The starting design was a 126-residue nanobody set against a metallopeptidase family protein from the Terrabacteria group, with CDR2 along a target strand and CDR3 over an acidic helix. All structures and binding effects described here were computed, not observed.

Target: MIDVSDDDFEELVDRGLRLIPRQLLDALDNVAIVVEDHNDEDPSILGLYHGVALTERSVEWPTFLPDKISIYKDALCRYCSTHDQLVEEVAVTVVHEIGHHFGIDDARLHELGWG

Starting nanobody: EVQLVESGGGLVQPGGSLRLSCAASGFTISDYVVSWVRQAPGKGLEWIGRITFGIYVSYNPSLKSLVTISRDNSKNTLYLQMNSLRAEDTATYYCARADGDDLFVRGGSPDGLAYWGQGTTVTVSS

Predicted complex (target, then binder):
């Protein structure tokens, strides 16, 4: 468990995102990463992809509103013991949500530079 | 030459919605921190939110439920979607880019923003 100010947490998130291959981040269409305090349904989860998969979108789904990957501050701070661990865990959490939502396996992630 | 050009402003009724655009040239949006800032008539600058690396979005907590920041990398363009607009949202809206190490400007301070657009004016009136 670690205790960080909001400003320090934002810097650690920025460092974590810099670990993710830019090719992977640039491939995301209309997705935003946002920090939330916690998930109300399960406060222990570290992140969650919110949105409708491309194959499930309808004409009523506004294409200008982004899908969202939430990163949960409280859970990350409870899970991690050091700032360096938190930096790495942000990257792992974001890549995990991307891979899970878009069906990208580990071999493909290695081809994009993750691994 | 770094340029930012806002568009999409205009007259809108209370409760309405509007999407503003910020077209960037001379740099790639996903390489920098870019912010939306507004100034109501006779007021100071109010930070709305920012996007870092084209993906990480942070909002002013007082506006978070009213706005959504997104981008289209193929057009090198940042967007601000505003919903449920009120008279107090009448303002000139700017996009602005940070100049290096001031990547985490928030809370209404524009001090890390080096390159500004001309602004686009939104008027919310019945």

Residues are numbered sequentially along each chain, without an antibody scheme. In CDR2, I55 and V57 made backbone hydrogen bonds with target I33, while R50, Y56 and S58 converged on target E10. D31 in CDR1 paired with target R22. In CDR3, F104 lay against target E10, E11 and D14, and R106 paired with target D7. The framework rested on the target loop from F64 to P66. Each mutant was built on and compared with the reference, meaning the best design up to that point.

When we introduced D101→P in CDR3, predicted binding became tighter. The aspartate had no lasting contact and the proline only grazed target R18, but binder R106 gained salt bridges to target D8 and E11 and a hydrogen bond to the D7 backbone. Proline may have stiffened the loop in a shape suited to the helix. This mutant became the reference.

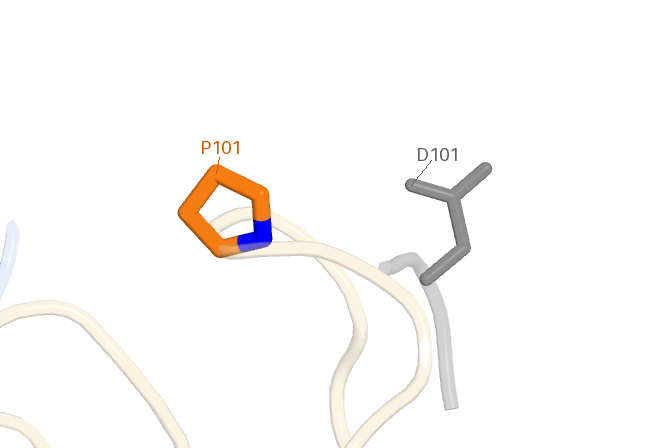
D101→P, with the old binder laid onto the new pose, the old side chain gray and the new one orange; target residues, blue in close-ups, are too distant to appear. In every panel, a dashed line is a polar contact in that particular model; a bond that most other predictions lack is treated as absent in the text.

With I55→W in CDR2, the modelled hold on the target loosened sharply. Isoleucine had nestled against target L28 and I33, whereas the mutant could not be placed reliably. The large indole may have been hard to accommodate in this version of the binder.

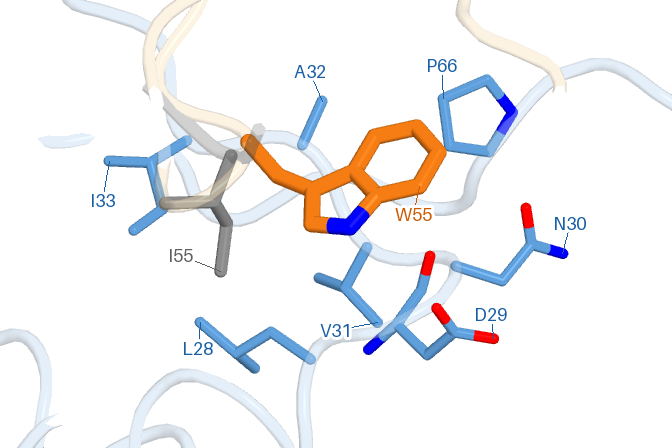
I55→W beside target L28 to I33 and P66.

Swapped into the reference, R106→H in CDR3 did not appreciably alter predicted binding. Arginine had formed salt bridges with target D8 and E11, while histidine only brushed D7 and E11. Those charge pairs apparently added little, as is common on exposed surfaces. R106 stayed.

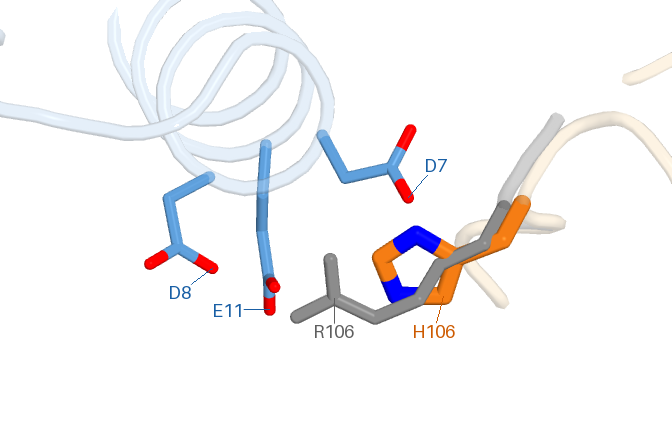
R106→H with target D7, D8 and E11.

Swapping in S30→A and D31→G in CDR1 gave a much weaker predicted binder, with no dependable pose. S30 had only skimmed target R22, but D31 had formed a salt bridge with it, which glycine cannot do. Lost charge or a floppier loop could have been responsible, though neither mutation was tested alone.

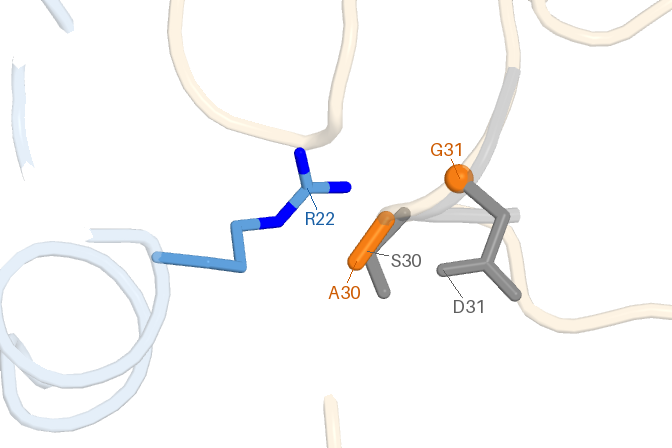
S30→A and D31→G with target R22.

When we introduced I55→W together with F104→R in CDR3, computed binding was far looser. I55 had contacted target L28 and I33, and F104 had covered target E10, E11 and D14. Arginine might seem a natural partner for that acidic patch, but the mutant found no convincing placement. Since I55→W had already done badly alone, the effect of F104→R remained unclear.

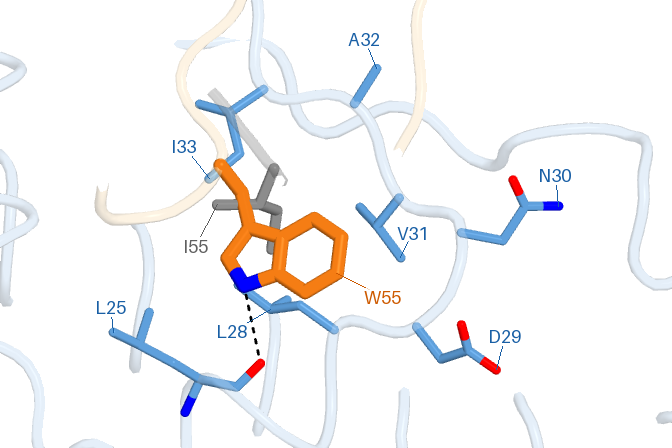
I55→W with target L25 and L28 to I33.

With Y56→L in CDR2 and D102→G in CDR3, the predicted grip loosened. Leucine kept the tyrosine's contacts with target V13, L17 and I33, but lost V35 and the hydrogen bond to E10. Glycine gave up a salt bridge to target R18. Elsewhere, binder F104 slipped off target D14, although binder R106 gained a salt bridge to target D7. The cost could not be assigned to either mutation.

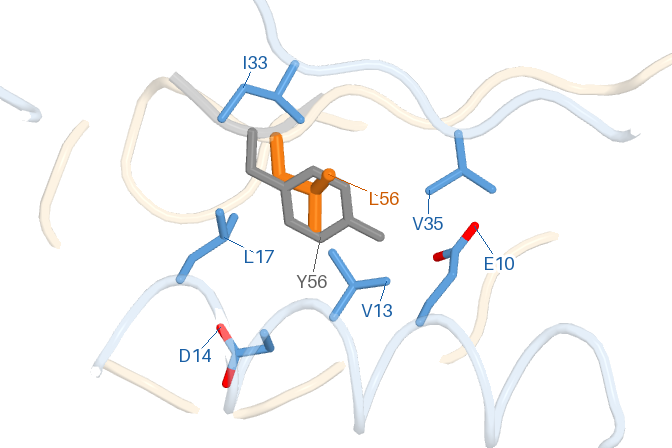
Y56→L among target E10, V13, D14, L17, I33 and V35.

Placed in the reference, Y56→M impaired modelled binding. Methionine reached the same nonpolar target residues, V13, L17, I33 and V35, but lacked the hydrogen bond to E10. In this background, that loss or the greater flexibility of methionine may have mattered.

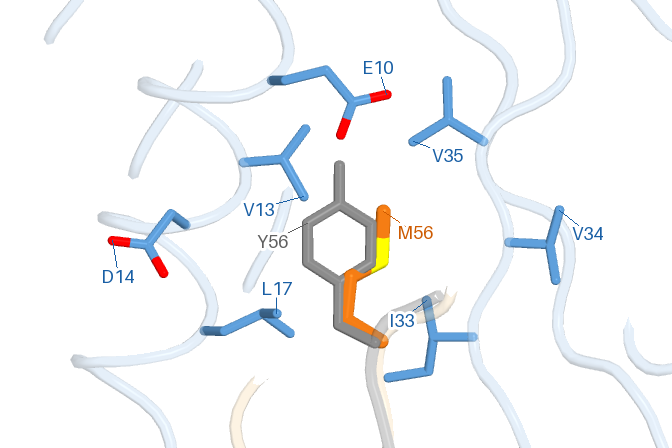
Y56→M with target E10, V13, L17 and I33 to V35.

Swapping in I55→W along with P110→L in CDR3 produced a stronger predicted binder. Tryptophan preserved the backbone pairing with target I33 and the contacts with L28 and I33, while also reaching D29 and donating a hydrogen bond to the L25 backbone. Binder F53 shifted from target R22 to L25. Only P110→L separated this mutant from the one with I55→W alone, yet neither proline nor leucine there made lasting contact with the target, so the contacts did not explain the reversal. An indirect effect through the shape of CDR3 was possible. Both mutations entered the reference.

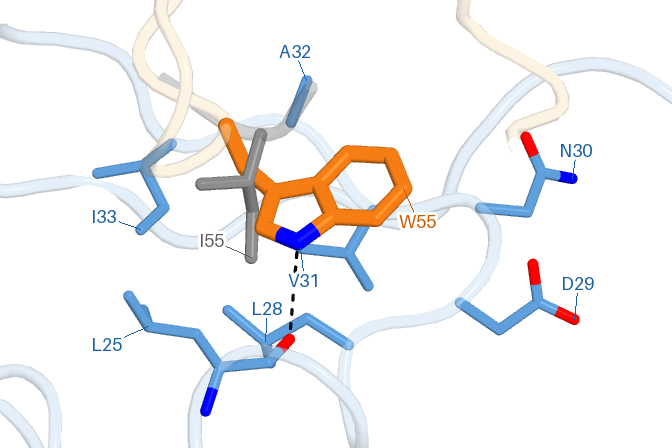
I55→W alongside target L25 and L28 to I33.

When we introduced V57→W in CDR2, predicted binding became much looser. Tryptophan still touched target A32, as valine had, but the backbone hydrogen bond to target I33 disappeared, and binder W55 moved from target L28 toward L25. Valine is compact and favors strands, and the bulky ring probably pried the paired backbones apart.

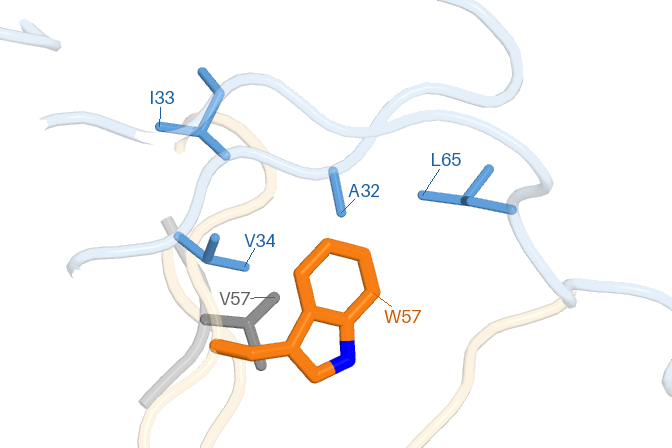
V57→W with target A32, I33, V34 and L65.

With V57→Y and P101→A, the computed hold slackened greatly, and no trustworthy pose emerged. In the reference, V57 had sat against target A32 and paired with I33, while the P101 backbone had accepted a hydrogen bond from target R18. The result fitted the idea that binder position 57 had little room for a ring, though losing the proline may also have contributed.

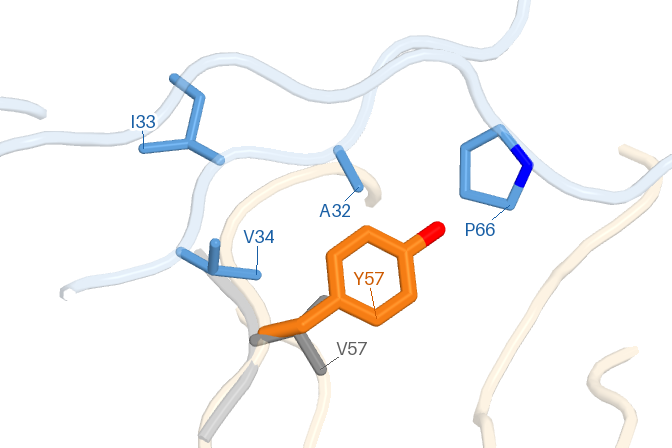
V57→Y with target A32, I33, V34 and P66.

Swapped into the reference on its own, Y56→L boosted predicted binding. Tyrosine had hydrogen-bonded to target E10 and touched E10, V13, V34 and V35, whereas leucine settled against V13 and I33. Binder R106 gained contact with target D7, and binder K64 lost its salt bridge to target E36. The tyrosine hydroxyl was evidently dispensable here, and leucine may have fitted better beside W55. The earlier leucine mutant had carried D102→G and lacked W55 and L110, so either difference could explain the contrast. L56 was carried forward.

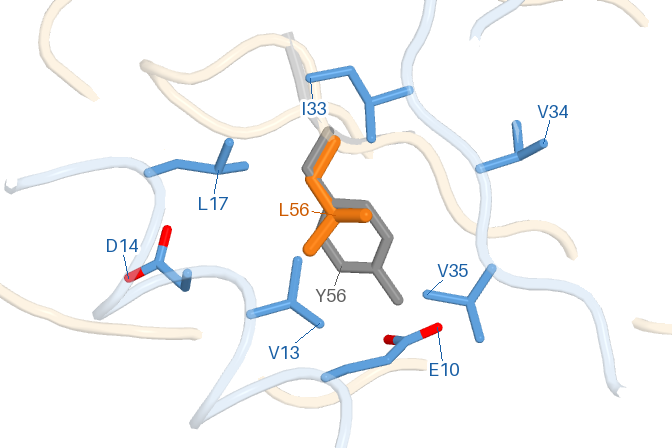
Y56→L facing target E10, V13, L17 and I33 to V35.

Swapping in W55→N left a weaker binder in the prediction. Asparagine kept the pairing with target I33 and hydrogen-bonded to the backbone of target L28 and V31 instead of L25, but it lost the ring's contacts with L28, D29 and I33. The new polar bonds, including one from binder N73 to target D29, apparently did not repay the lost packing.

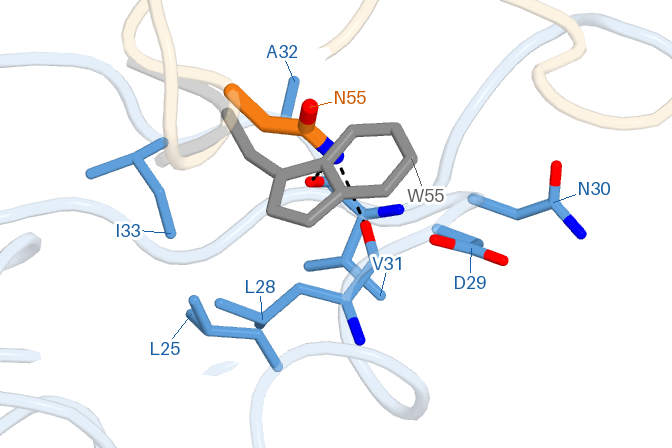
W55→N with target L25 and L28 to I33.

When we introduced L56→D, modelled binding was far looser. Leucine had lain against target V13 and I33, while the aspartate mutant had no reliable position on the target. A carboxylate would probably be costly to bury in that nonpolar patch, especially near target E10 and D14.

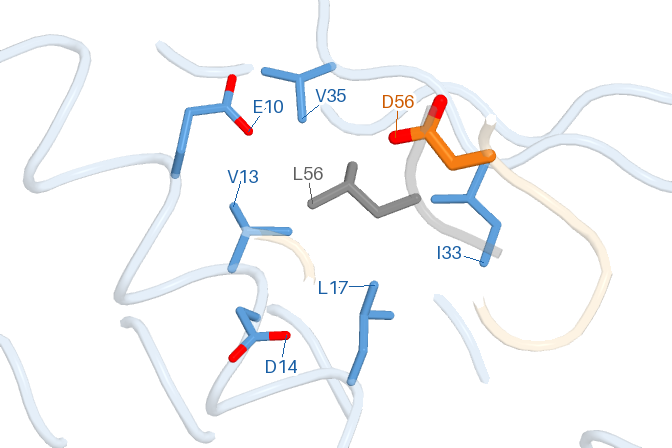
L56→D among target E10, V13, D14, L17, I33 and V35.

With F53→I in CDR2, the predicted hold was essentially unchanged. Phenylalanine had spanned target L17, R18 and L25. Isoleucine touched only R18, and binder D102 lost its salt bridge to that residue, suggesting that these lost contacts carried little weight. F53 stayed.

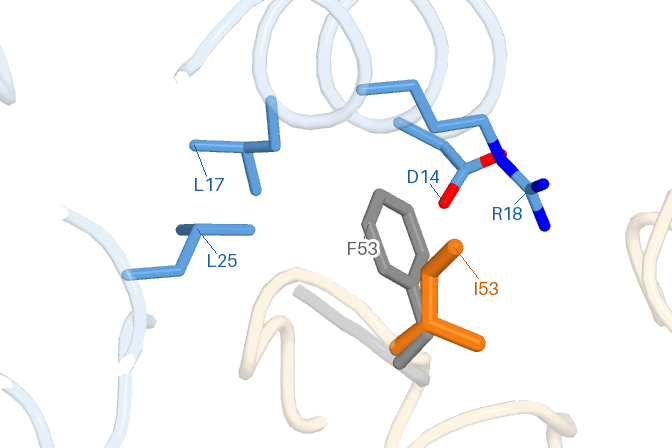
F53→I with target D14, L17, R18 and L25.

Put into the reference, R106→P made no real difference to computed binding. Proline kept none of the arginine's contacts with target D7, D8 and E11, which, like the histidine result, suggested that they were optional. The reference was retained.

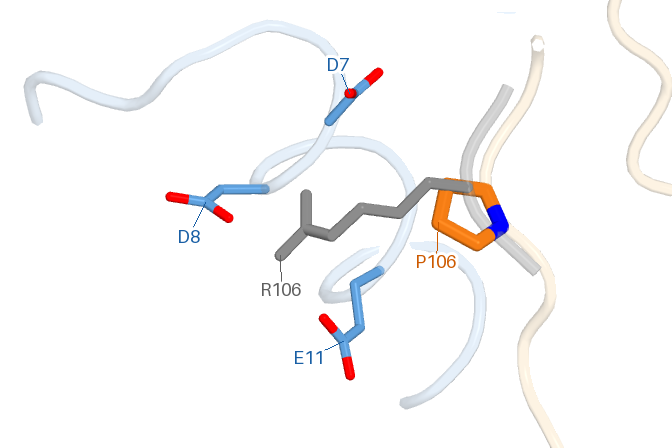
R106→P with target D7, D8 and E11.

The best design overall combined I55→W, Y56→L, D101→P and P110→L. It had a confidently modelled interface and was predicted to bind far better than the start.

Its sequence: EVQLVESGGGLVQPGGSLRLSCAASGFTISDYVVSWVRQAPGKGLEWIGRITFGWLVSYNPSLKSLVTISRDNSKNTLYLQMNSLRAEDTATYYCARADGPDLFVRGGSLDGLAYWGQGTTVTVSS

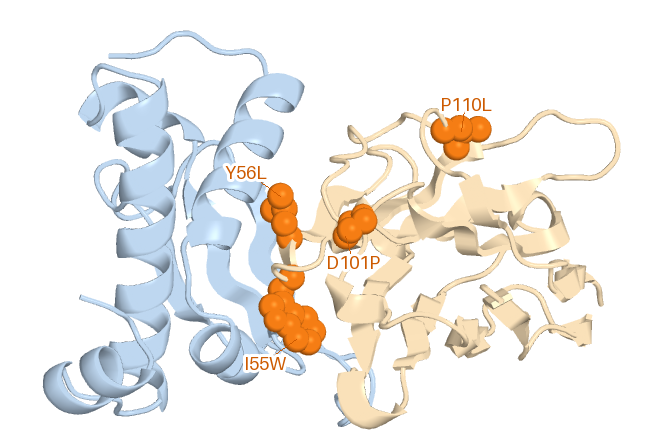
The whole final complex, with the target pale blue, the binder pale orange and side chains that differ from the start as orange spheres.

The predictions favored a binder whose CDR2 backbone paired with target I33, supported by well-fitted nonpolar side chains. Binder position 55 did best with tryptophan against target L28, D29 and I33, but only when L110 accompanied it. In that setting, position 56 preferred leucine against target V13 and I33, and position 57 a compact valine. The favored design also had proline at 101 and retained D31 opposite target R22 and F104 on the acidic helix, although the latter two were never changed alone. Binder positions 53 and 106 tolerated the replacements tried, despite their apparent contacts. The predictions argued against large rings at 57, a negative charge at 56, a small polar residue at 55, and trimming S30 and D31 together.